# Nanobody variants against a Haladaptatus protein

The target is a halobacterial output domain-containing protein from Haladaptatus.

Target sequence: MENTSSSRPGPSIRTTRPDTESITTAVVTAVTEANGTEPATPLYEVIDPDALEDLYQHGSPTVSFEYIGFHVTIDSDRTVSVADVDS

Starting nanobody, numbered sequentially rather than by an antibody scheme: EVQLVESGGGVVQPGGSLRLSCAASGFTLSDDNMYWYRQAAGIERELIASIFVGGIKLYVDSVKGRFTISRDNSENTMYLQMNSLRAEDTGLYYCARDEGKKLRYIPDPDYWGQGTLVTVSS

Modelled complex:
């Protein structure tokens, strides 16, 4: 396992499991890790966070969208995957 | 007037692929939430995929990883790429429009196409 303390931005694919946190928090956290710093553009400018939470209370969909140059995918088990749009 | 015309249905073997098209006229497709539904014989129509204003996509569990919704704004057309088709995917496929801008799991479409038939059989 390679663990660096660098916060340099770069493309990455990340999986997170929000079993103890909201889906909105999981998305922002996963994108912040892929971006290297917390995004300047708030999530609500891209997707309604309350509506996103509501989707996962009514069912187990797979949802995808783009946020600050990343493809974000939320799977039916609430796993968040982040990949760079440019790659 | 608003019109939605589906095409691309046909007969295909299990494991095969089809690409459905939904040509829209009378409105700009990217301004509204758009949906694909399917209806098997004797069953209510079921939502299978959505593309929302802003490009957010939603898939129900039964089609995730196999179906891909997309749109081409220059052609005012929505697509459904269906891969790894199974017998249970057989049915009449509809595109639908919801004028609402909200991201909702249960949509309330105000316009529907006529449907295109997909038959998956060996």
């Amino acid at each position: 396992m390679e663990n660096t303390s660098s916060s340099r931005p770069g493309p990455s694919i990340r999986t997170t499991r929000p079993d103890t946190e909201s889906i909105t928090t999981a998305v922002v956290t996963a994108v912040t890790e892929a971006n290297g710093t917390e995004p300047a553009t708030p999530l609500y400018e891209v997707i309604d966070p309350d509506a996103l939470e509501d989707l996962y209370q009514h069912g187990s969909p797979t949802v995808s969208f783009e946020y600050i140059g990343f493809h974000v995918t939320i799977d039916s088990d609430r796993t968040v995957s982040v990949a760079d749009v440019d790659s | 007037e608003v019109q939605l015309v589906e095409s691309g249905g046909g007969v295909v073997q299990p494991g095969g692929s089809l690409r459905l098209s939904c040509a829209a006229s009378g409105f700009t497709l990217s301004d509204d939430n758009m949906y694909w539904y399917r209806q098997a014989a004797g069953i209510e129509r079921e939502l299978i995929a959505s593309i929302f204003v802003g490009g957010i996509k939603l898939y129900v569990d039964s089609v995730k990883g196999r179906f891909t919704i997309s749109r081409d704004n220059s052609e005012n057309t929505m697509y459904l790429q269906m891969n790894s088709l199974r017998a249970e995917d057989t049915g009449l496929y509809y595109c639908a429009r919801d004028e609402g801008k909200k991201l909702r799991y249960i949509p309330d479409p105000d316009y529907w196409g006529q449907g295109t038939l997909v038959t998956v059989s060996s």

All structures and changes in binding described here are computed predictions, and none has been checked by experiment.

## 1. I56L

Binder I56, in CDR2, rests against target I47 and F65. Is I56L predicted to make the binder less effective?

Result: Yes, far less effective, and no reliable bound pose emerges. Leucine is as large as isoleucine, so the position of the branch probably matters. The starting design remains the incumbent, the best so far.

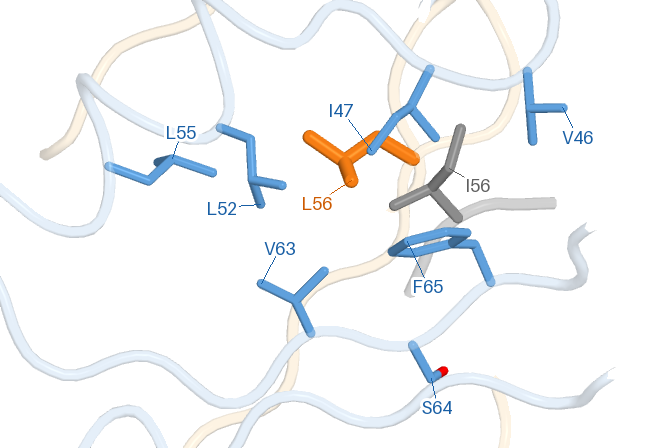
I56L near target I47, V63 and F65, with the old side chain gray, the new one orange and target residues blue. Only one of the repeated predictions is pictured each time, with dashes for its possible hydrogen bonds; the text follows the consensus of the predictions, so the two can differ.

## 2. Y105L

Binder Y105, in CDR3, lies against target L55, H58, G59 and P61, where a helix gives way to a loop. Does Y105L push predicted affinity up or down?

Result: Down, sharply, and the binder cannot be placed with confidence. Leucine may be unable to cover the surface that a broad aromatic ring spans.

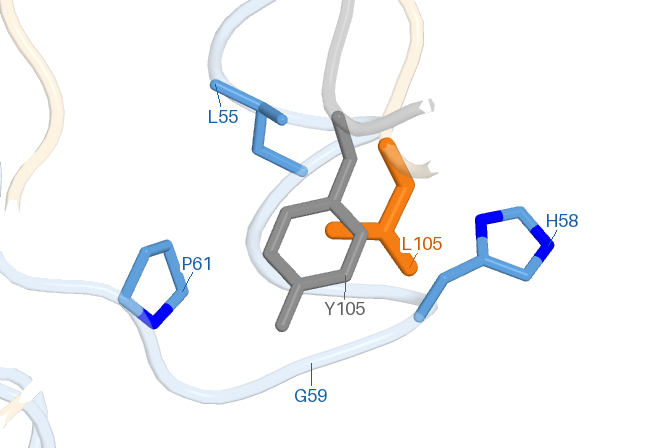
Y105L beside target L55, H58, G59 and P61.

## 3. K57L

Binder K57, in CDR2, forms a backbone-to-backbone hydrogen bond with S64 on a target strand. Does the K57L variant show enhanced predicted affinity over the incumbent?

Result: Yes, greatly enhanced, and it becomes the incumbent. L57 makes the same bond, so the contacts do not explain the gain. A nonpolar side chain may suit this paired stretch of backbone better than a charged one.

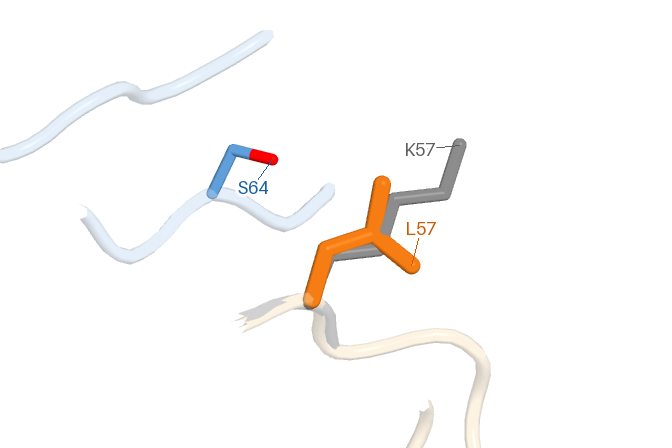
K57L beside target S64.

## 4. L58K/L103D

Binder L58, in CDR2, touches target L55, P61 and V63, while binder L103, in CDR3, touches target I47, A51 and L55. Is L58K/L103D expected to make binding less effective?

Result: Yes, much less effective, with no dependable pose. Placing charges against a hydrophobic patch is probably costly, although this variant cannot separate the two replacements.

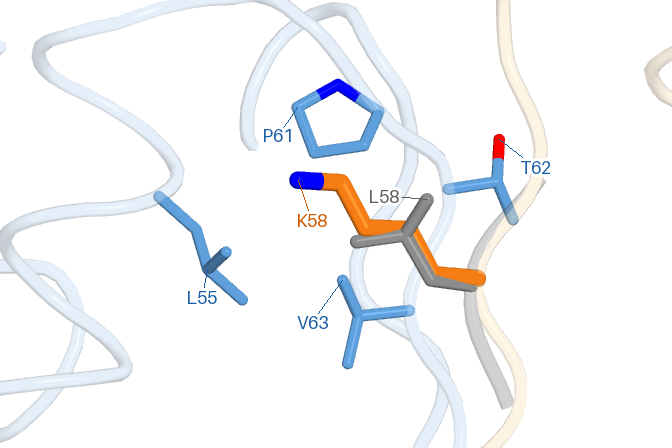
L58K, overlaid on the earlier design's pose, with target L55, P61, T62 and V63.

## 5. I56W/L103M

Binder I56 and L103 both meet target I47. The former also reaches target F65, and the latter target A51 and L55. Does I56W/L103M move computed affinity up or down?

Result: Far down, and the bound arrangement is uncertain. Both new residues are hydrophobic, which suggests a problem of shape. Tryptophan may be too bulky, but methionine could also contribute.

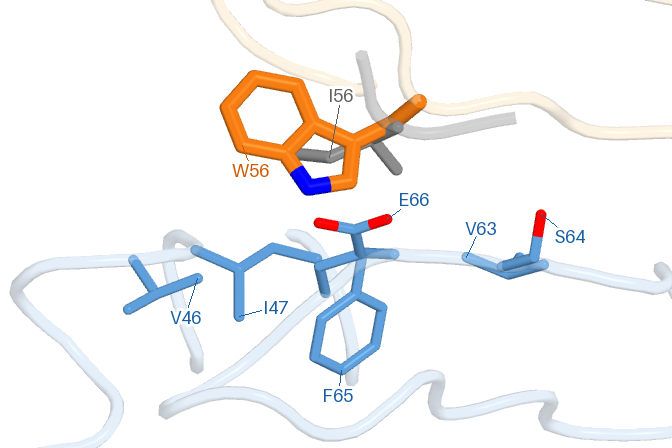
I56W near target I47, V63 and F65.

## 6. L57E

Binder L57 pairs its backbone with that of target S64. Does L57E enhance predicted affinity over the incumbent?

Result: No, it diminishes it. E57 keeps the hydrogen bond, so the cause presumably lies in the side chain. Residues of either charge have now fared worse here than leucine.

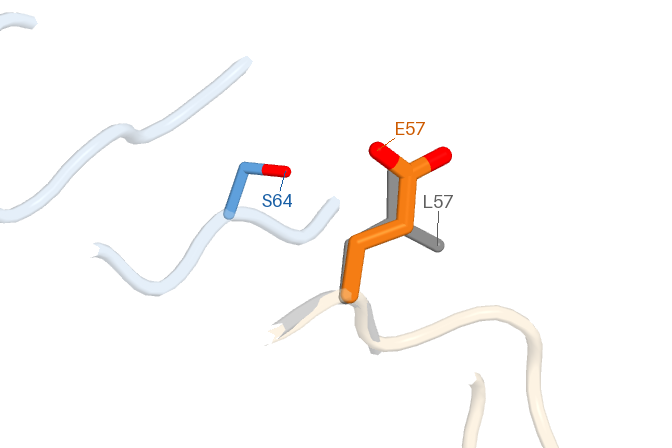
L57E beside target S64.

## 7. V53P/Y105L

Binder V53, in CDR2, has no lasting contact with the target, whereas binder Y105 covers target L55, H58, G59 and P61. Is V53P/Y105L predicted to render the binder less effective?

Result: Yes, by a wide margin, and no trustworthy pose is found. Y105L alone is very damaging in variant 2 and could account for this, leaving the effect of proline unknown.

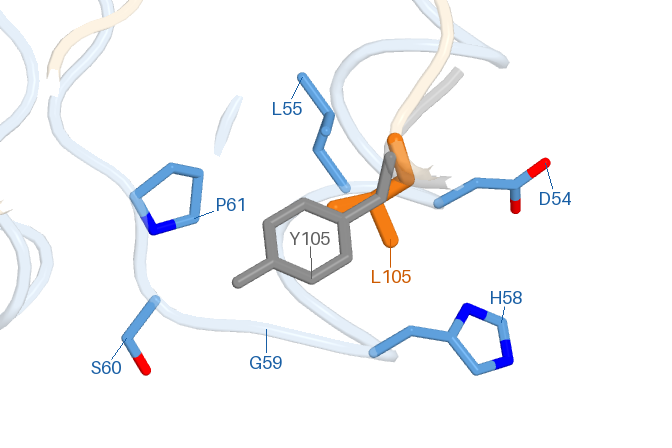
Y105L near target L55, H58, G59 and P61.

## 8. G55L

Binder G55, in CDR2, only grazes target S64. Would you expect G55L to send affinity up or down?

Result: Steeply down in the prediction, with no well-defined complex. So faint a contact hardly explains the loss. Glycine may allow a backbone turn that leucine disfavors, helping to position the binder residues that follow.

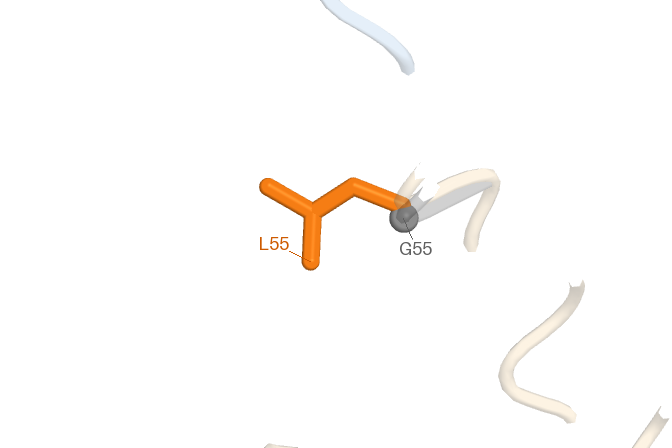
G55L, with no target residue close enough to draw.

## 9. P109I

Binder P109, in CDR3, makes no consistent contact with the target. Does the P109I variant have higher modelled affinity than the incumbent?

Result: Yes, higher, and P109I is carried forward with K57L. I109 has no consistent target contact either, so the benefit is presumably indirect, perhaps through the shape of CDR3 once proline's backbone constraint is lifted.

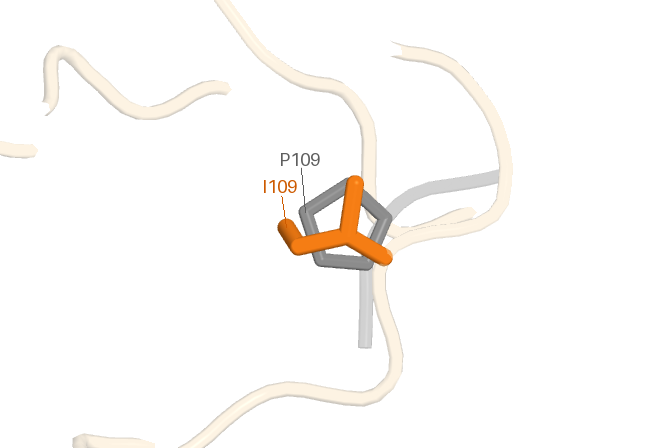
P109I, with no target residue near enough to show.

## 10. L57E

In the new incumbent, binder L57 still hydrogen-bonds to target S64 through the backbone. With I109 present, is L57E predicted to make binding less effective?

Result: Yes, less effective. The bond again survives. Agreement with variant 6 suggests that the preference for leucine over glutamate holds with either residue at binder position 109.

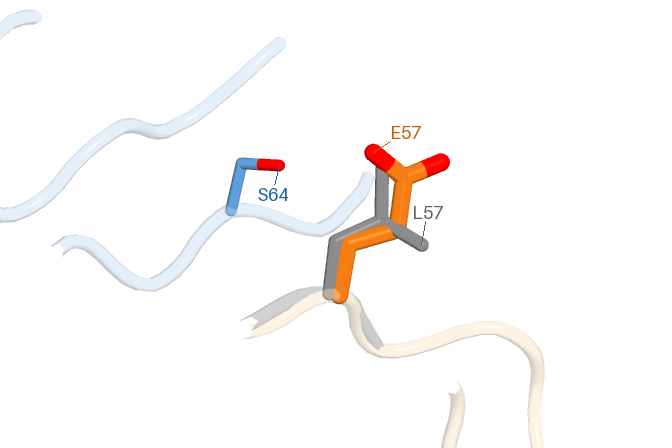
L57E next to target S64.

## 11. L103D

In the incumbent, binder L103 sits against target I47 and A51. Does L103D alone push predicted affinity up or down?

Result: Down. D103 gives up that packing and lies near target D48, another negative charge. Binder Y105 leaves target G59 and P61, settles against target I47 and D48, and hydrogen-bonds to the D48 backbone. Lost hydrophobic contact and charge repulsion probably outweigh these new interactions.

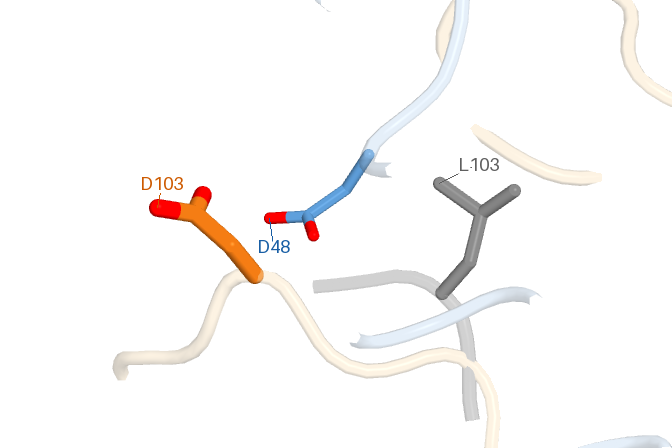
L103D near target D48, with the old binder overlaid on the new pose.

## 12. L57F

Binder L57 meets target S64 through a main-chain hydrogen bond. Does the L57F variant show enhanced computed affinity?

Result: No, it is comparable, and the incumbent stays. F57 preserves the bond. The position appears to accept an aromatic nonpolar side chain about as readily as leucine.

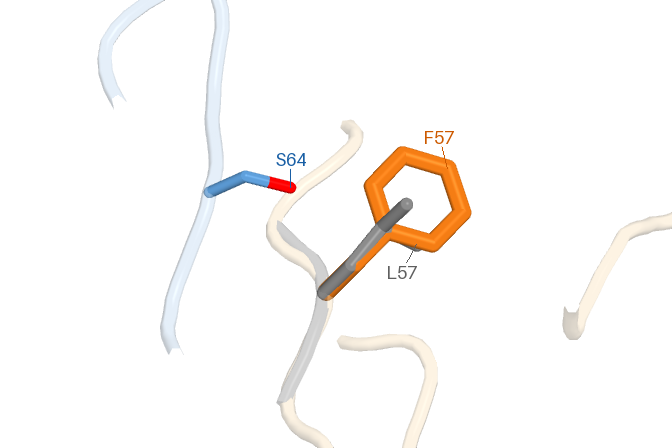
L57F beside target S64.

## 13. I56L

Binder I56 still contacts target I47 and F65. Now that L57 and I109 are present, is I56L expected to make the binder less effective?

Result: Yes, less effective, though the loss is smaller than in variant 1. L56 touches target I47 and F65 and adds V63. Reaching more of the target does not ensure a better fit, and isoleucine's branch near the backbone may better support an extended strand.

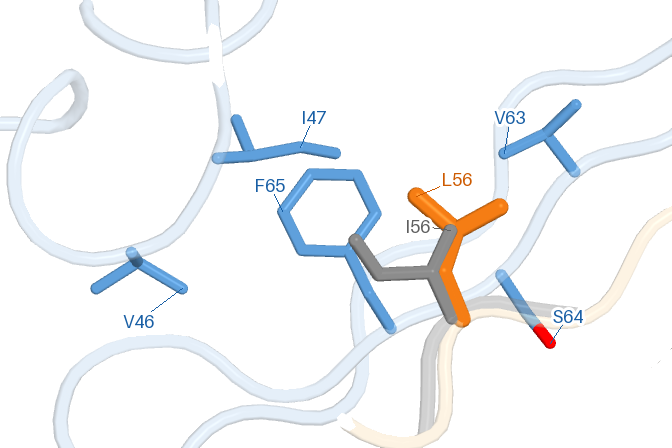
I56L among target V46, I47, V63, S64 and F65.

## 14. R104Y

Binder R104, in CDR3, just brushes target L55. Which way does R104Y move predicted affinity?

Result: Down. Y104 makes similarly marginal contact with target L55, so the contacts offer no explanation. A rigid ring might disturb the loop between binder L103 and Y105.

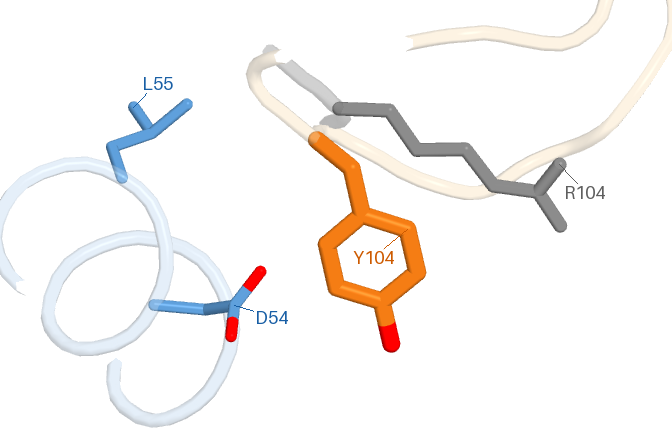
R104Y near target D54 and L55.

## 15. R104T

Binder R104, at the fringe of target L55, changes this time to threonine. Does R104T enhance modelled affinity over the incumbent?

Result: No, the two are comparable, and R104 is kept. T104 still only skims target L55, while binder L103 gains contact with target L52. Arginine's charge seems dispensable, so its removal is unlikely to explain variant 14.

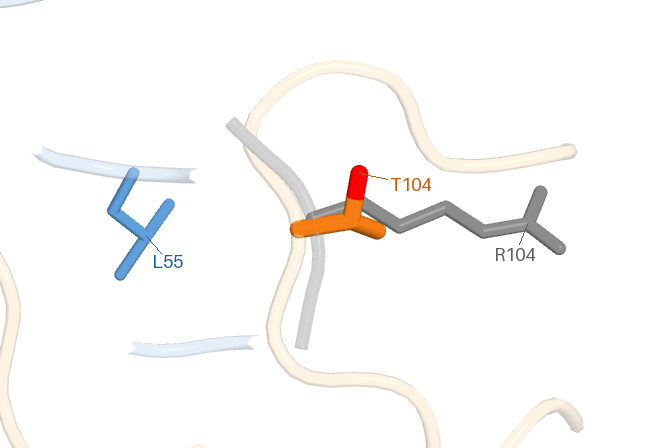
R104T near target L55.

## 16. L57I/L58I

Binder L57 bonds to the backbone of target S64, and binder L58 nestles against target L55, P61 and V63. Is L57I/L58I predicted to leave the binder less effective?

Result: Yes, far less effective. I57 retains the bond and I58 still touches target L55 and V63, but binder I58 and Y105 both lose target P61. Altered branching at position 58 is a plausible cause, though neither replacement is tested alone.

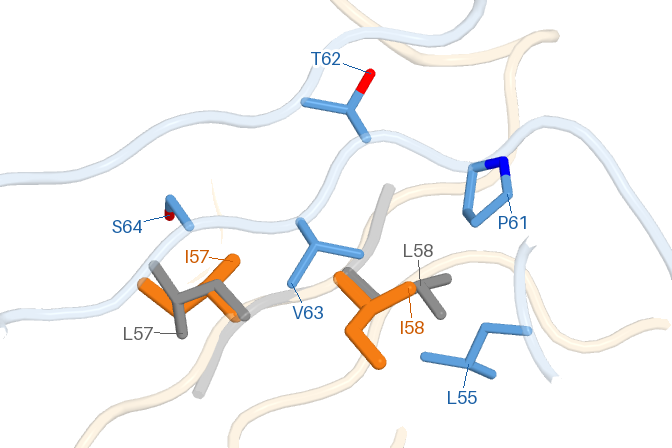
L57I/L58I with target L55, P61, T62, V63 and S64.

## 17. Y59V/G100S

Binder Y59, in CDR2, shares a backbone hydrogen bond with target T62. Binder G100, in CDR3, has no persistent target contact. Does Y59V/G100S take computed affinity up or down?

Result: Up, and both replacements join the incumbent. V59 keeps the backbone bond, and S100 makes no regular contact. In the binder framework, D61 gains packing against target S76, while K64 gains a hydrogen bond to S76 and stops packing against target T62. Valine's preference for strands may help, but the credit cannot be assigned to either replacement.

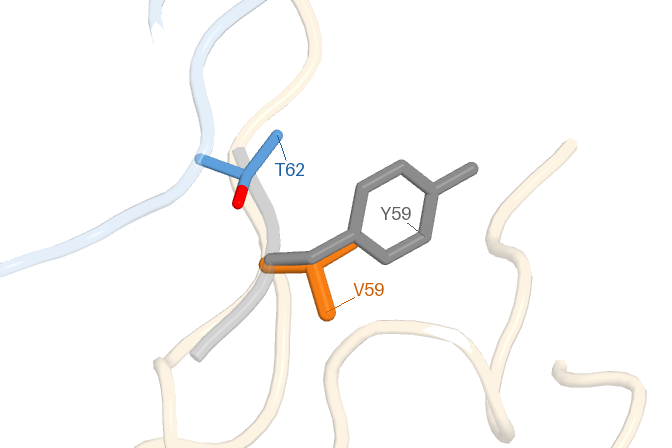
Y59V beside target T62.

## 18. L57F/Y105V

Binder L57 pairs with the backbone of target S64, and binder Y105 spans target L55, H58, G59 and P61. Does L57F/Y105V show enhanced predicted affinity over the incumbent?

Result: No, greatly diminished, with no credible pose. L57F is roughly neutral in variant 12, so Y105V is the likelier cause. Like leucine, valine probably cannot stand in for the ring.

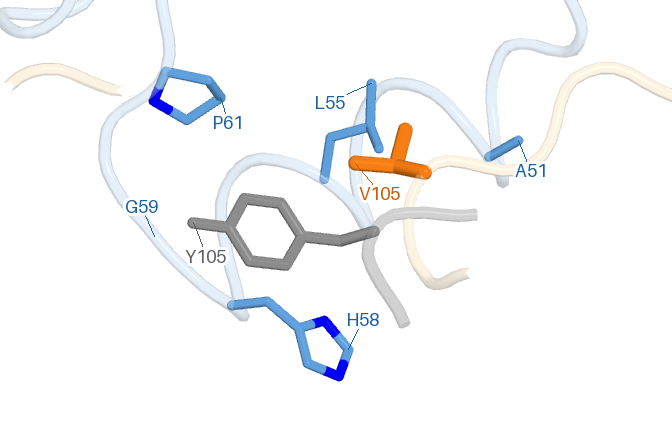
Y105V, overlaid on the earlier design's pose, with target A51, L55, H58, G59 and P61.

## What this target wants from a binder

The best design overall is variant 17, which carries K57L/Y59V/G100S/P109I. It is predicted to bind far better than the start, and its interface is modelled with confidence.

Final sequence: EVQLVESGGGVVQPGGSLRLSCAASGFTLSDDNMYWYRQAAGIERELIASIFVGGILLVVDSVKGRFTISRDNSENTMYLQMNSLRAEDTGLYYCARDESKKLRYIPDIDYWGQGTLVTVSS

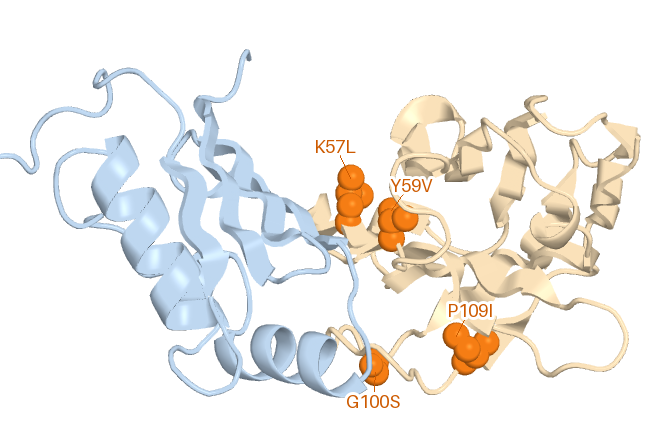
The final complex, with the target pale blue, the binder pale orange and side chains that differ from the start as orange spheres.

The predictions favor a CDR2 backbone paired with the target strand, binder position 57 with target S64 and binder position 59 with target T62. Position 57 does best with leucine or phenylalanine, and valine serves well at 59, at least alongside S100. Binder D61 and K64 add hydrogen bonds to target S76, and K64 forms a salt bridge with target D75, though no variant tests either residue.

Beside the strand, the predictions favor closely fitted hydrophobic side chains. These are isoleucine at binder position 56 against target I47 and F65, leucine at 58 against target L55, P61 and V63, and leucine at 103 against target I47, A51 and L55. Tyrosine at 105 covers the end of the target helix and the adjoining loop, with binder I106 also touching target H58. Outside the main contacts, glycine is favored at binder position 55 and isoleucine at 109.

The predictions argue against charge at binder positions 57 and 103, and probably 58, as well as leucine at 55, tyrosine at 104 and smaller aliphatic residues at 105. Even an exchange between leucine and isoleucine is best avoided at 56, and probably at 58.